Antibody Fv variants against an Oscillospiraceae polymer-forming cytoskeletal protein

The target was a polymer-forming cytoskeletal protein from Oscillospiraceae.

Target sequence: MEQEAFINWERRSIIGARARLRGNIACPALEVYGEVAGEISAEGTVLLHPGARVTGSLRAGQVVLRPGAVLTKAQGGSL

Starting Fv: VH: QVQLVQSGAEVKKPGASVKVSCKGSGYNFTSYVLHWVRQAPGQRLEWIGEILPLLNDPKYNQKFKGRVTLTVDISASTAYMELSSLRSEDTAVYYCAREQGISPSEDDRPIWGQGTLVTVSS VL: DVVMTQSPLSLPVTPGEPASISCRSSQSLLAGSGSNLLNWYLQKPGQSPQLLIYGASNRLSGVPDRFSGSGSGTDFTLKISRVEAEDVGVYYCMQYYDDPFTFGQGTKVEIK

Predicted structure:
């Protein structure tokens, strides 16, 4: 069951391949294997691994999009 | 031009270690995942692991658990693969490969090093 | 580990004829993104592998259009519509859905 949330992680974090998150995430850096619907805000790097899906907006110091990852409906980001 | 140039062939005895280097040039070294893959004579390709230099947090094939270490030297644009406790079945050509890129301003093709033959024999 | 099984393992062809190579995975390679995480490589004699097809069906820039990939889930096919002499070598499928990334056994394409 998916829930919308405001998530503030204080360290580099990993969203696992089976995770499906809805909401807003703020963290220093993020690696995504699974799915996120919402906004991601990171000071450093956001890395989207193969098979990951991010729907929404992404603001980061750097975004690395690996083959097979999908980022849709980005707003105001550097993508 | 984008290149990966590997260190030369090595001959090692069982139980020793080998460290293969892979120097990248012509692209932003920190921003692309680098893979290590090997191929024993007449055998299929085998994935060893990967590292994104920007994050310096390698991922490994569990088969090599405890024997392989992937590192990078960003200032030298060079990646290293170290394999310890060598056995005769570790005899192979070892490749580094830059993952396919997504940037529209660069060639999106993956780039492979020329390969490094490591021979393990007594 | 995801097991990748190719057939045939040896494929002698006459120049100008079509060729077809099958790759089957032990689990689905279809990711939540909608992508099939499957690549096709060619290793020509004495060379490093080169990517031909990514995401099961996307031809890499510069690869001739006689190469095409298809399939989804567990069953994938590489087709060469008209084999040319420079197409000889060993073809590998590779999955990148789950760690460790794994390759098929290879299909050796030769001119007969």
């Amino acid at each position: 069951m998916e829930q919308e949330a405001f998530i503030n992680w204080e360290r580099r974090s990993i969203i696992g391949a089976r995770a499906r998150l809805r909401g807003n995430i703020a963290c220093p850096a993020l690696e995504v294997y699974g799915e996120v619907a919402g906004e991601i805000s990171a000071e450093g790097t956001v890395l989207l691994h193969p098979g990951a899906r991010v729907t929404g907006s992404l603001r980061a110091g750097q975004v690395v999009l690996r083959p097979g990852a999908v980022l849709t409906k980005a707003q105001g980001g550097s993508l | 031009q984008v290149q990966l140039v590997q260190s030369g062939a090595e001959v090692k005895k069982p139980g020793a270690s080998v460290k293969v280097s892979c120097k990248g040039s012509g692209y932003n070294f920190t921003s692309y995942v680098l893979h290590w893959v090997r191929q024993a004579p007449g055998q299929r390709l085998e994935w060893i692991g990967e590292i994104l230099p920007l994050l310096n947090d390698p991922k490994y094939n569990q088969k090599f658990k405890g024997r392989v270490t992937l590192t990078v030297d960003i200032s030298a644009s060079t990646a290293y693969m170290e394999l310890s406790s060598l056995r005769s079945e570790d005899t192979a050509v070892y490749y580094c490969a830059r993952e396919q890129g997504i940037s529209p301003s660069e060639d999106d093709r993956p780039i492979w090093g020329q390969g490094t033959l490591v021979t393990v024999s007594s | 580990d995801v097991v990748m099984t190719q057939s045939p393992l040896s494929l002698p062809v006459t120049p100008g004829e079509p060729a077809s190579i099958s790759c089957r995975s032990s689990q689905s390679l279809l990711a939540g993104s909608g992508s099939n995480l499957l690549n096709w490589y060619l290793q020509k004699p004495g060379q490093s592998p080169q990517l031909l097809i990514y995401g099961a069906s996307n031809r890499l820039s510069g690869v001739p259009d006689r190469f095409s990939g298809s399939g989804s889930g567990t069953d994938f096919t590489l087709k060469i519509s008209r084999v040319e002499a420079e197409d000889v070598g060993v073809y590998y499928c590779m999955q990148y859905y789950d760690d460790p990334f794994t390759f098929g056994q290879g299909t050796k394409v030769e001119i007969k």

Every structure and every effect on binding described here was a computational prediction, not a measurement.

In silico, D to I at heavy chain (HC) position 57 with S to Y at light chain (LC) position 33, numbering each chain sequentially, sharply lowered affinity relative to the start. HC D57 had formed a salt bridge with target R12, while LC S33 had hydrogen-bonded to the backbone of target G51 and G68. The variant could not be placed reliably, and the start remained the incumbent.

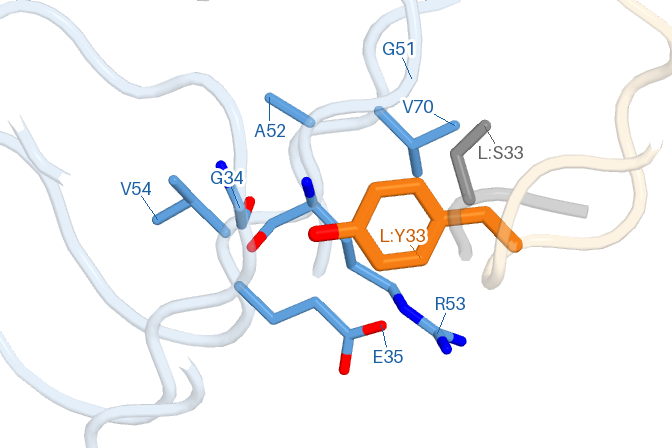
LC S to Y at position 33, overlaid on the earlier pose, with the old side chain gray, the new one orange and target residues including G51 and V70 blue. Throughout, dashed lines are the polar contacts of just the one model drawn; the description keeps to bonds found in a majority of the models.

With L to Y at HC position 54 and Y to L at LC position 96, the complex was predicted to be far less stable. HC L54 had rested against target T45 and Q62, and LC Y96 against target P50. No dependable structure showed which change mattered.

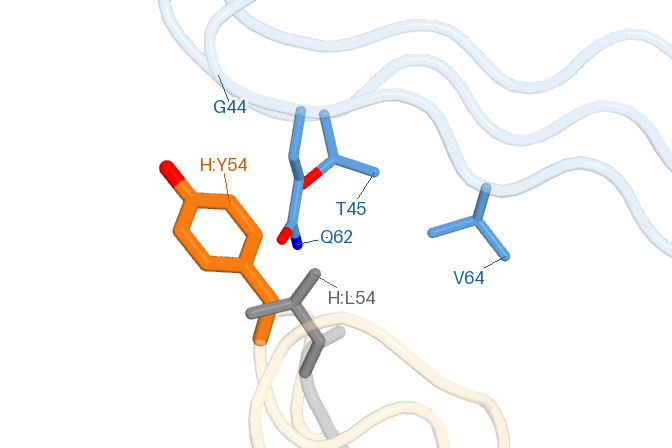
HC L to Y at position 54, with target T45, Q62 and V64.

With V to Q at HC position 33, Q to L at HC position 100 and G to T at LC position 32 in place, the modelled binder badly underperformed the incumbent. The original residues had contacted target R66, P67 and R53, respectively. Where their replacements sat was uncertain.

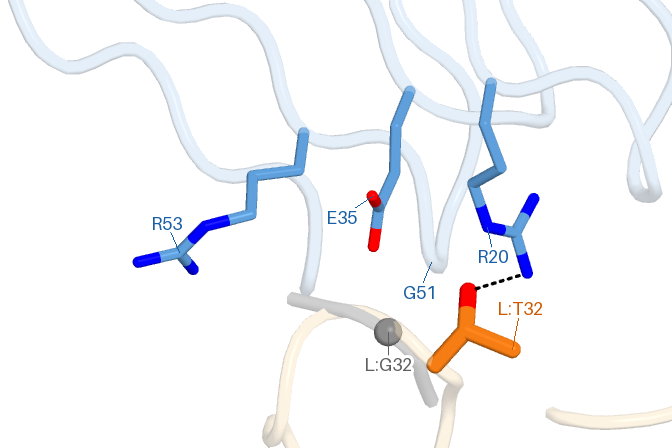
LC G to T at position 32, with target R20, E35 and R53.

For the variant with V to T at HC position 33, L to T at HC position 55 and Y to L at LC position 96, predicted affinity fell steeply. No reliable pose emerged, but the polar threonines may have weakened packing against target R66, T45 and L47, and leucine offered no ring to lie against target P50.

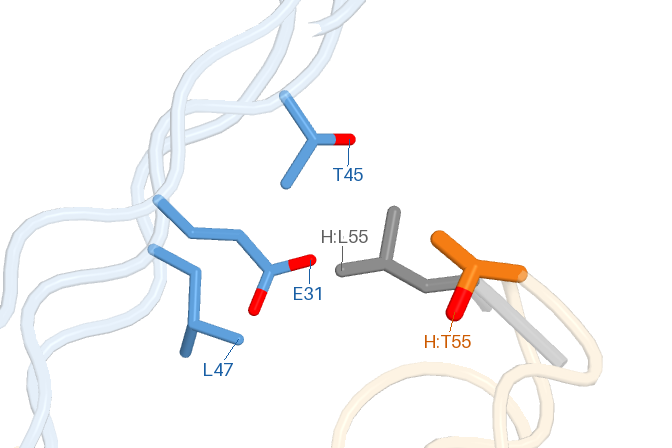
HC L to T at position 55, overlaid on the earlier pose, with target E31, T45 and L47.

In silico, L to F at HC position 54 with Q to H at HC position 100 lowered affinity. Rings replaced flexible side chains that had touched target T45, Q62 and P67. They may have fitted poorly, though the structure was too uncertain to tell.

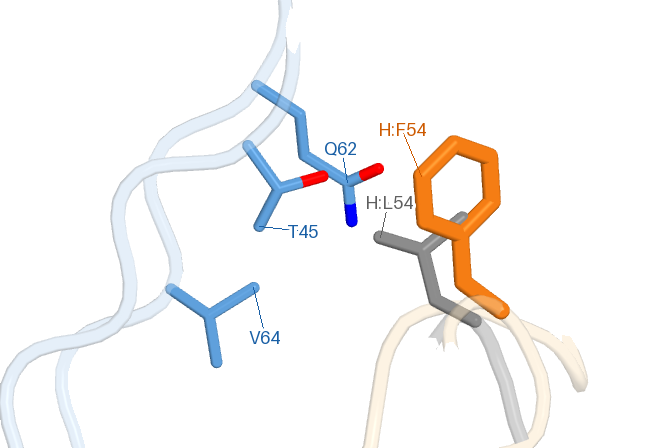
HC L to F at position 54, with target T45, Q62 and V64.

Once the LC acquired G to E at position 32 and S to Q at position 33, the modelled complex was much less stable. This stretch of CDR-L1 had hydrogen-bonded to target G51, R53 and G68. Longer side chains might have hindered that close approach, but no trustworthy pose confirmed it.

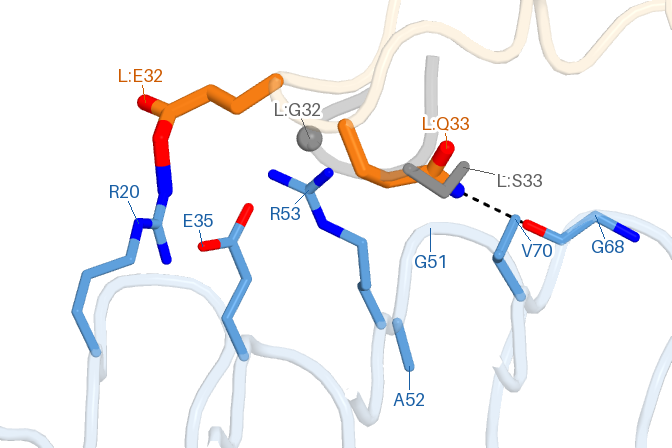
LC G to E at position 32 and S to Q at position 33, with target E35, G51 and R53.

Carrying L to D at HC position 55 and G to Y at LC position 32, the binder roughly matched the incumbent in predicted binding. HC D55 traded packing on target E31, T45 and L47 for a salt bridge with target R12. LC Y32 lost the backbone hydrogen bond to target R53, but bonded to the backbone of target R18 and lay across target R18, R20, G34 and E35. Gains and losses may have cancelled, and neither mutation was kept.

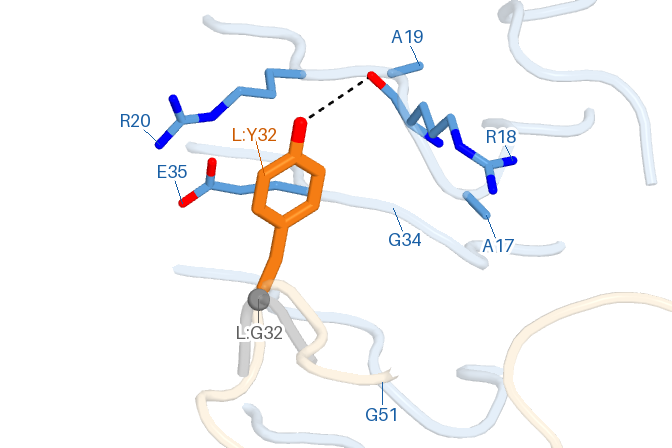
LC G to Y at position 32, with target R18, R20, G34 and E35.

The predicted affinity of the variant with I to P at HC position 102 rose greatly, making it the incumbent. Isoleucine had touched target L65 and R66; proline kept only the former, and HC Q100 lost contact with target P67. These contacts did not explain the gain. Proline restricts the backbone, so it may have held CDR-H3 in a favorable shape.

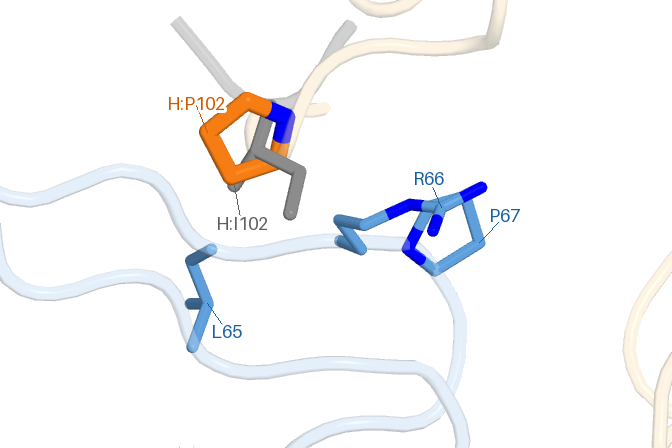
HC I to P at position 102, with target L65, R66 and P67.

In silico, S to L at HC position 31, D to S at HC position 57 and G to I at LC position 32 together raised affinity, and all were carried forward. HC L31 replaced a hydrogen bond to target Q62 with packing. HC S57 gave up the salt bridge to target R12 but also removed a negative charge near target E31. LC I32 exchanged the backbone bond to target R53 for packing on target R20, E35 and A52. Added nonpolar contact and reduced repulsion plausibly helped, though no mutation was isolated.

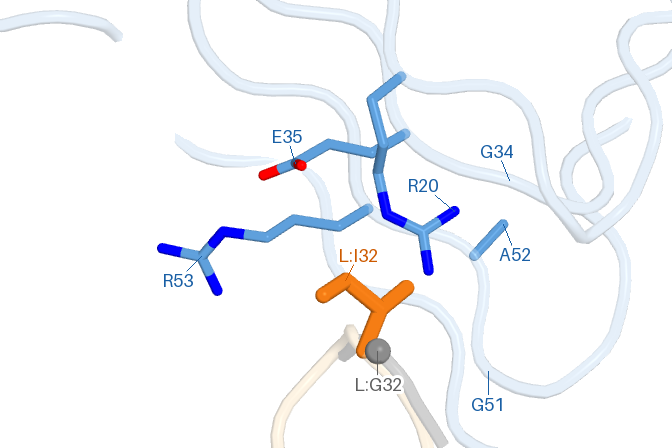
LC G to I at position 32, with target R20, E35, A52 and R53.

Given L to Q at HC position 31 and I to V at LC position 32, the complex was predicted to be about as stable as before. HC Q31 hydrogen-bonded to target Q62, while LC V32 kept target R20 and A52 but no longer reached target E35. Both sites seemed to allow some latitude, and the incumbent stayed.

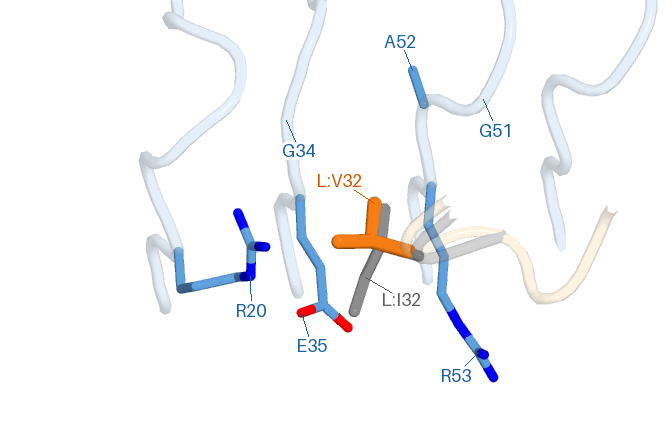
LC I to V at position 32, with target R20, E35 and A52.

With only H in place of L at HC position 54, the modelled binder underperformed the incumbent. Leucine had packed against target T45, whereas histidine merely grazed target Q62. A new hydrogen bond from HC S57 to target R12 did not compensate, suggesting that this strand surface preferred an aliphatic side chain to a polar ring.

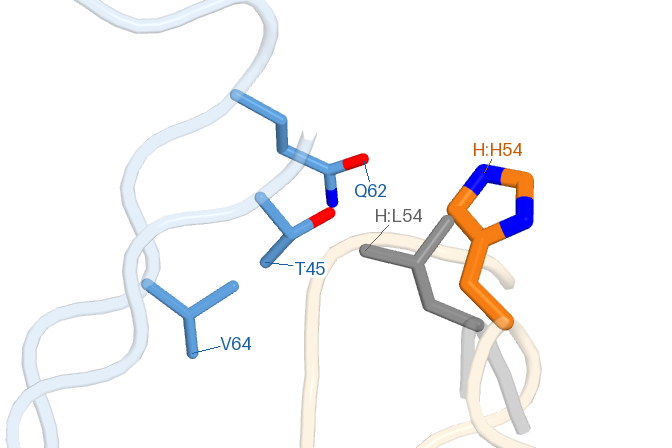
HC L to H at position 54, with target T45, Q62 and V64.

Computed affinity dropped sharply for the LC variant with L to S at position 30, I to G at position 32 and S to Y at position 33. LC position 30 made no lasting target contact either way, while LC G32 lost nearly all of isoleucine's packing. LC Y33 still bonded to target G68 but lost the backbone pairing with target G51. Neighboring LC A31, S35 and L37 also shed contacts, suggesting that the whole loop sat less snugly.

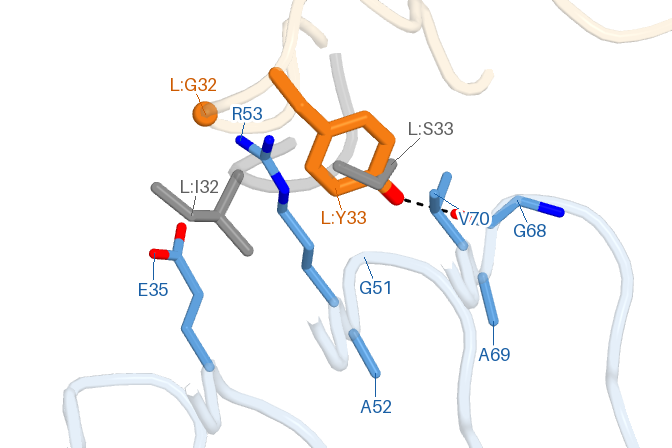
LC I to G at position 32 and S to Y at position 33, with target E35, G51, G68 and V70.

In silico, L to V at HC position 31, K to Q at HC position 59 and L to I at LC position 37 greatly lowered affinity. HC L31 had touched target Q62, HC K59 had hydrogen-bonded to target Y33, and LC L37 had spanned target P50, G51 and G68. Without a credible new pose, the loss went unexplained.

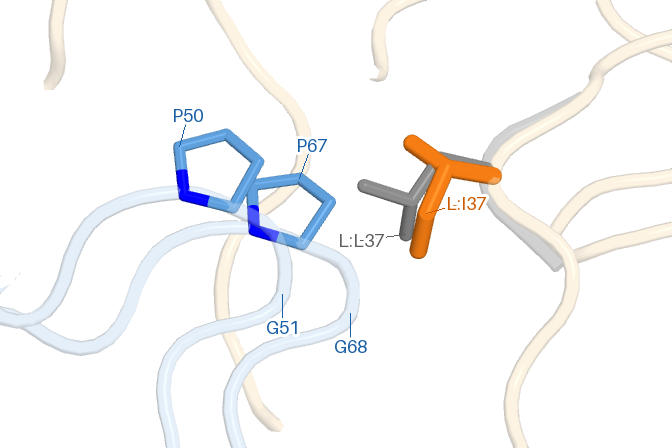
LC L to I at position 37, overlaid on the earlier pose, with target P50, G51 and G68.

When the HC took V to D at position 33, L to S at position 54 and K to I at position 59, the predicted complex became far less stable. The replaced residues had met target R66, T45 and Y33, respectively, and the new arrangement was unresolved. Offering the arginine an acidic partner was not enough in this combination.

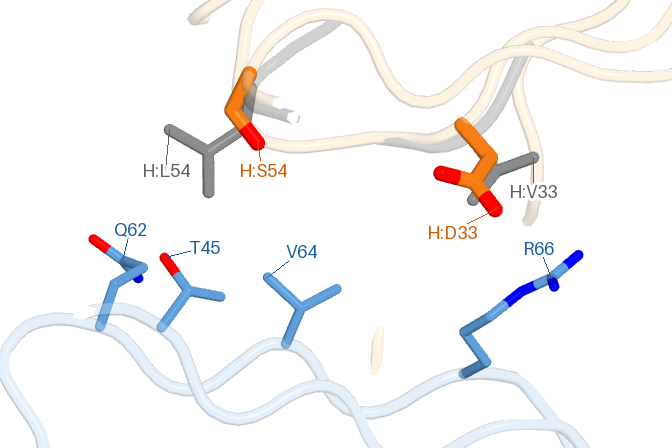
HC V to D at position 33 and L to S at position 54, overlaid on the earlier pose, with target T45 and R66.

With E to W at HC position 99, the binder was predicted to fall far behind the incumbent. Glutamate had formed a salt bridge with target R66 and touched target P67. The variant had no convincing placement, so lost charge pairing, added bulk or both could have been responsible.

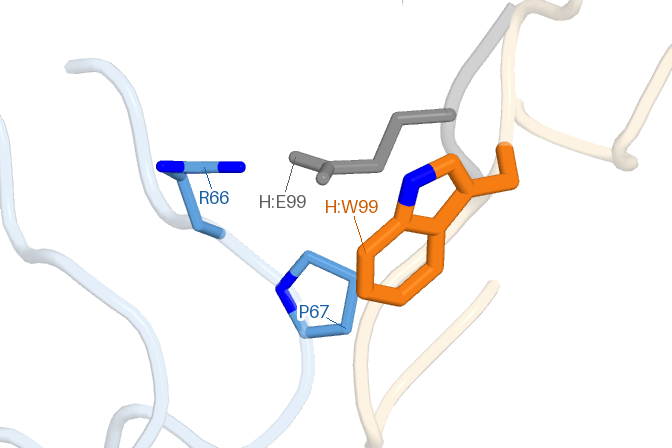
HC E to W at position 99, overlaid on the earlier pose, with target R66 and P67.

Predicted affinity decreased greatly for the HC variant with L to M at position 52 and L to Y at position 54. HC M52 met target V64 instead of target L47, HC Y54 only brushed target T45, and the binder shifted. The leucines may have helped seat CDR-H2 on these strands.

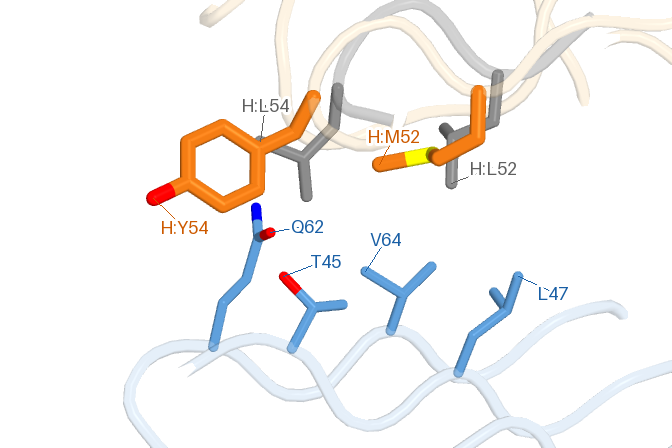
HC L to M at position 52 and L to Y at position 54, with target T45, L47 and V64.

In silico, S to Y at LC position 35 with D to W at LC position 99 raised affinity, and this variant became the incumbent. LC Y35 gave up serine's hydrogen bond to target G68 but packed on both that residue and target V70. LC W99 reached target M1 and Y33, where aspartate had made no persistent contact. Broader aromatic packing probably helped, although the two contributions were not separated.

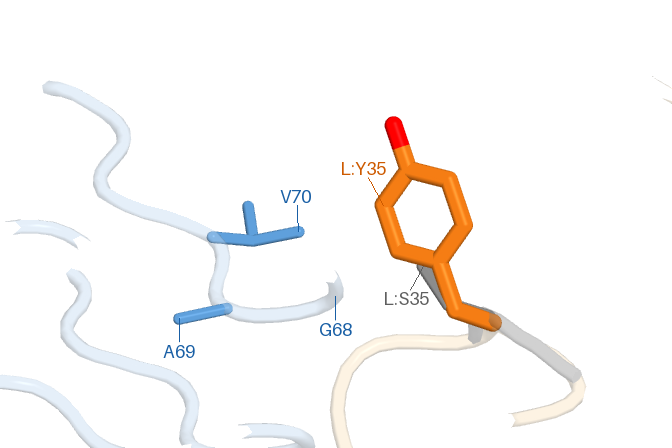
LC S to Y at position 35, with target G68, A69 and V70.

After V to I at HC position 33 and S to Y at LC position 33, the complex was predicted to be far less stable. Both mutations enlarged contacting residues, the first against target R66 and the second against target G51 and V70. Crowding was plausible, but the pose was too uncertain to show it.

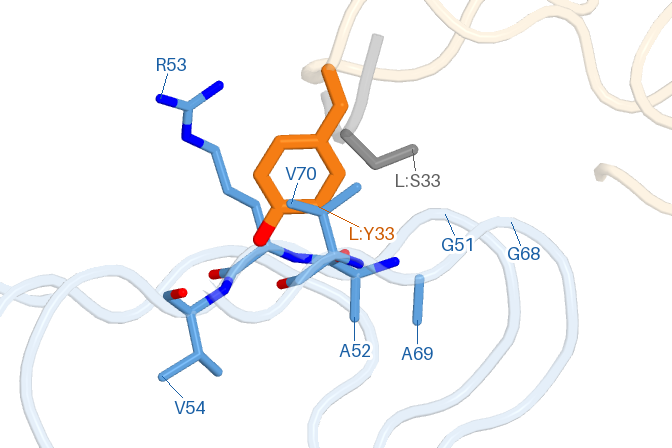
LC S to Y at position 33, overlaid on the earlier pose, with target G51, G68 and V70.

The best design overall, far ahead of the start in predicted binding, carried HC mutations S to L at position 31, D to S at position 57 and I to P at position 102. Its LC mutations were G to I at position 32, S to Y at position 35 and D to W at position 99.

Final Fv: VH: QVQLVQSGAEVKKPGASVKVSCKGSGYNFTLYVLHWVRQAPGQRLEWIGEILPLLNSPKYNQKFKGRVTLTVDISASTAYMELSSLRSEDTAVYYCAREQGPSPSEDDRPIWGQGTLVTVSS VL: DVVMTQSPLSLPVTPGEPASISCRSSQSLLAISGYNLLNWYLQKPGQSPQLLIYGASNRLSGVPDRFSGSGSGTDFTLKISRVEAEDVGVYYCMQYYDWPFTFGQGTKVEIK

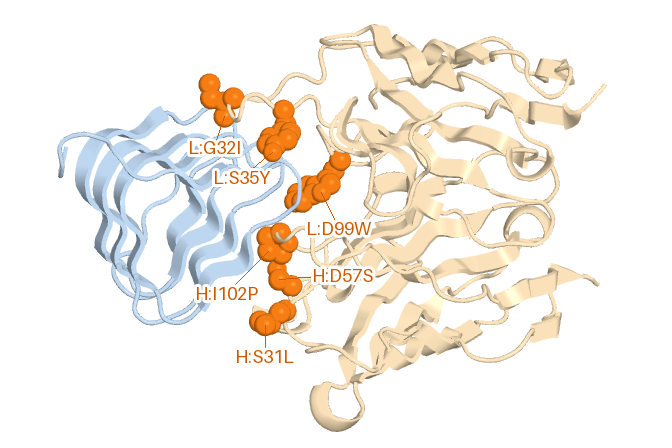
The final complex, with the target pale blue, the binder pale orange and side chains that differ from the start as orange spheres.

On the HC, the predictions favored acidic E50 and E99 paired with target R66, with compact HC V33 alongside. They also favored leucines at HC positions 52 and 54 against target L47 and T45, and proline at HC position 102 beside target L65, the only gain traced to a single mutation.

On the LC, they favored small S33 bonded to the backbone of target G51 and G68, isoleucine or valine at position 32 against target R20 and A52, and LC L37 and Y96 over target P50. Aromatics at LC positions 35 and 99, taken together, extended the packing to target V70, M1 and Y33.

The clearest things to avoid were tryptophan at HC position 99 and histidine at HC position 54, each unfavorable alone. Every other variant that replaced HC V33, HC L54, LC S33 or LC Y96 also lost predicted affinity. Those changes always came with other mutations, but the predictions favored leaving these residues in place.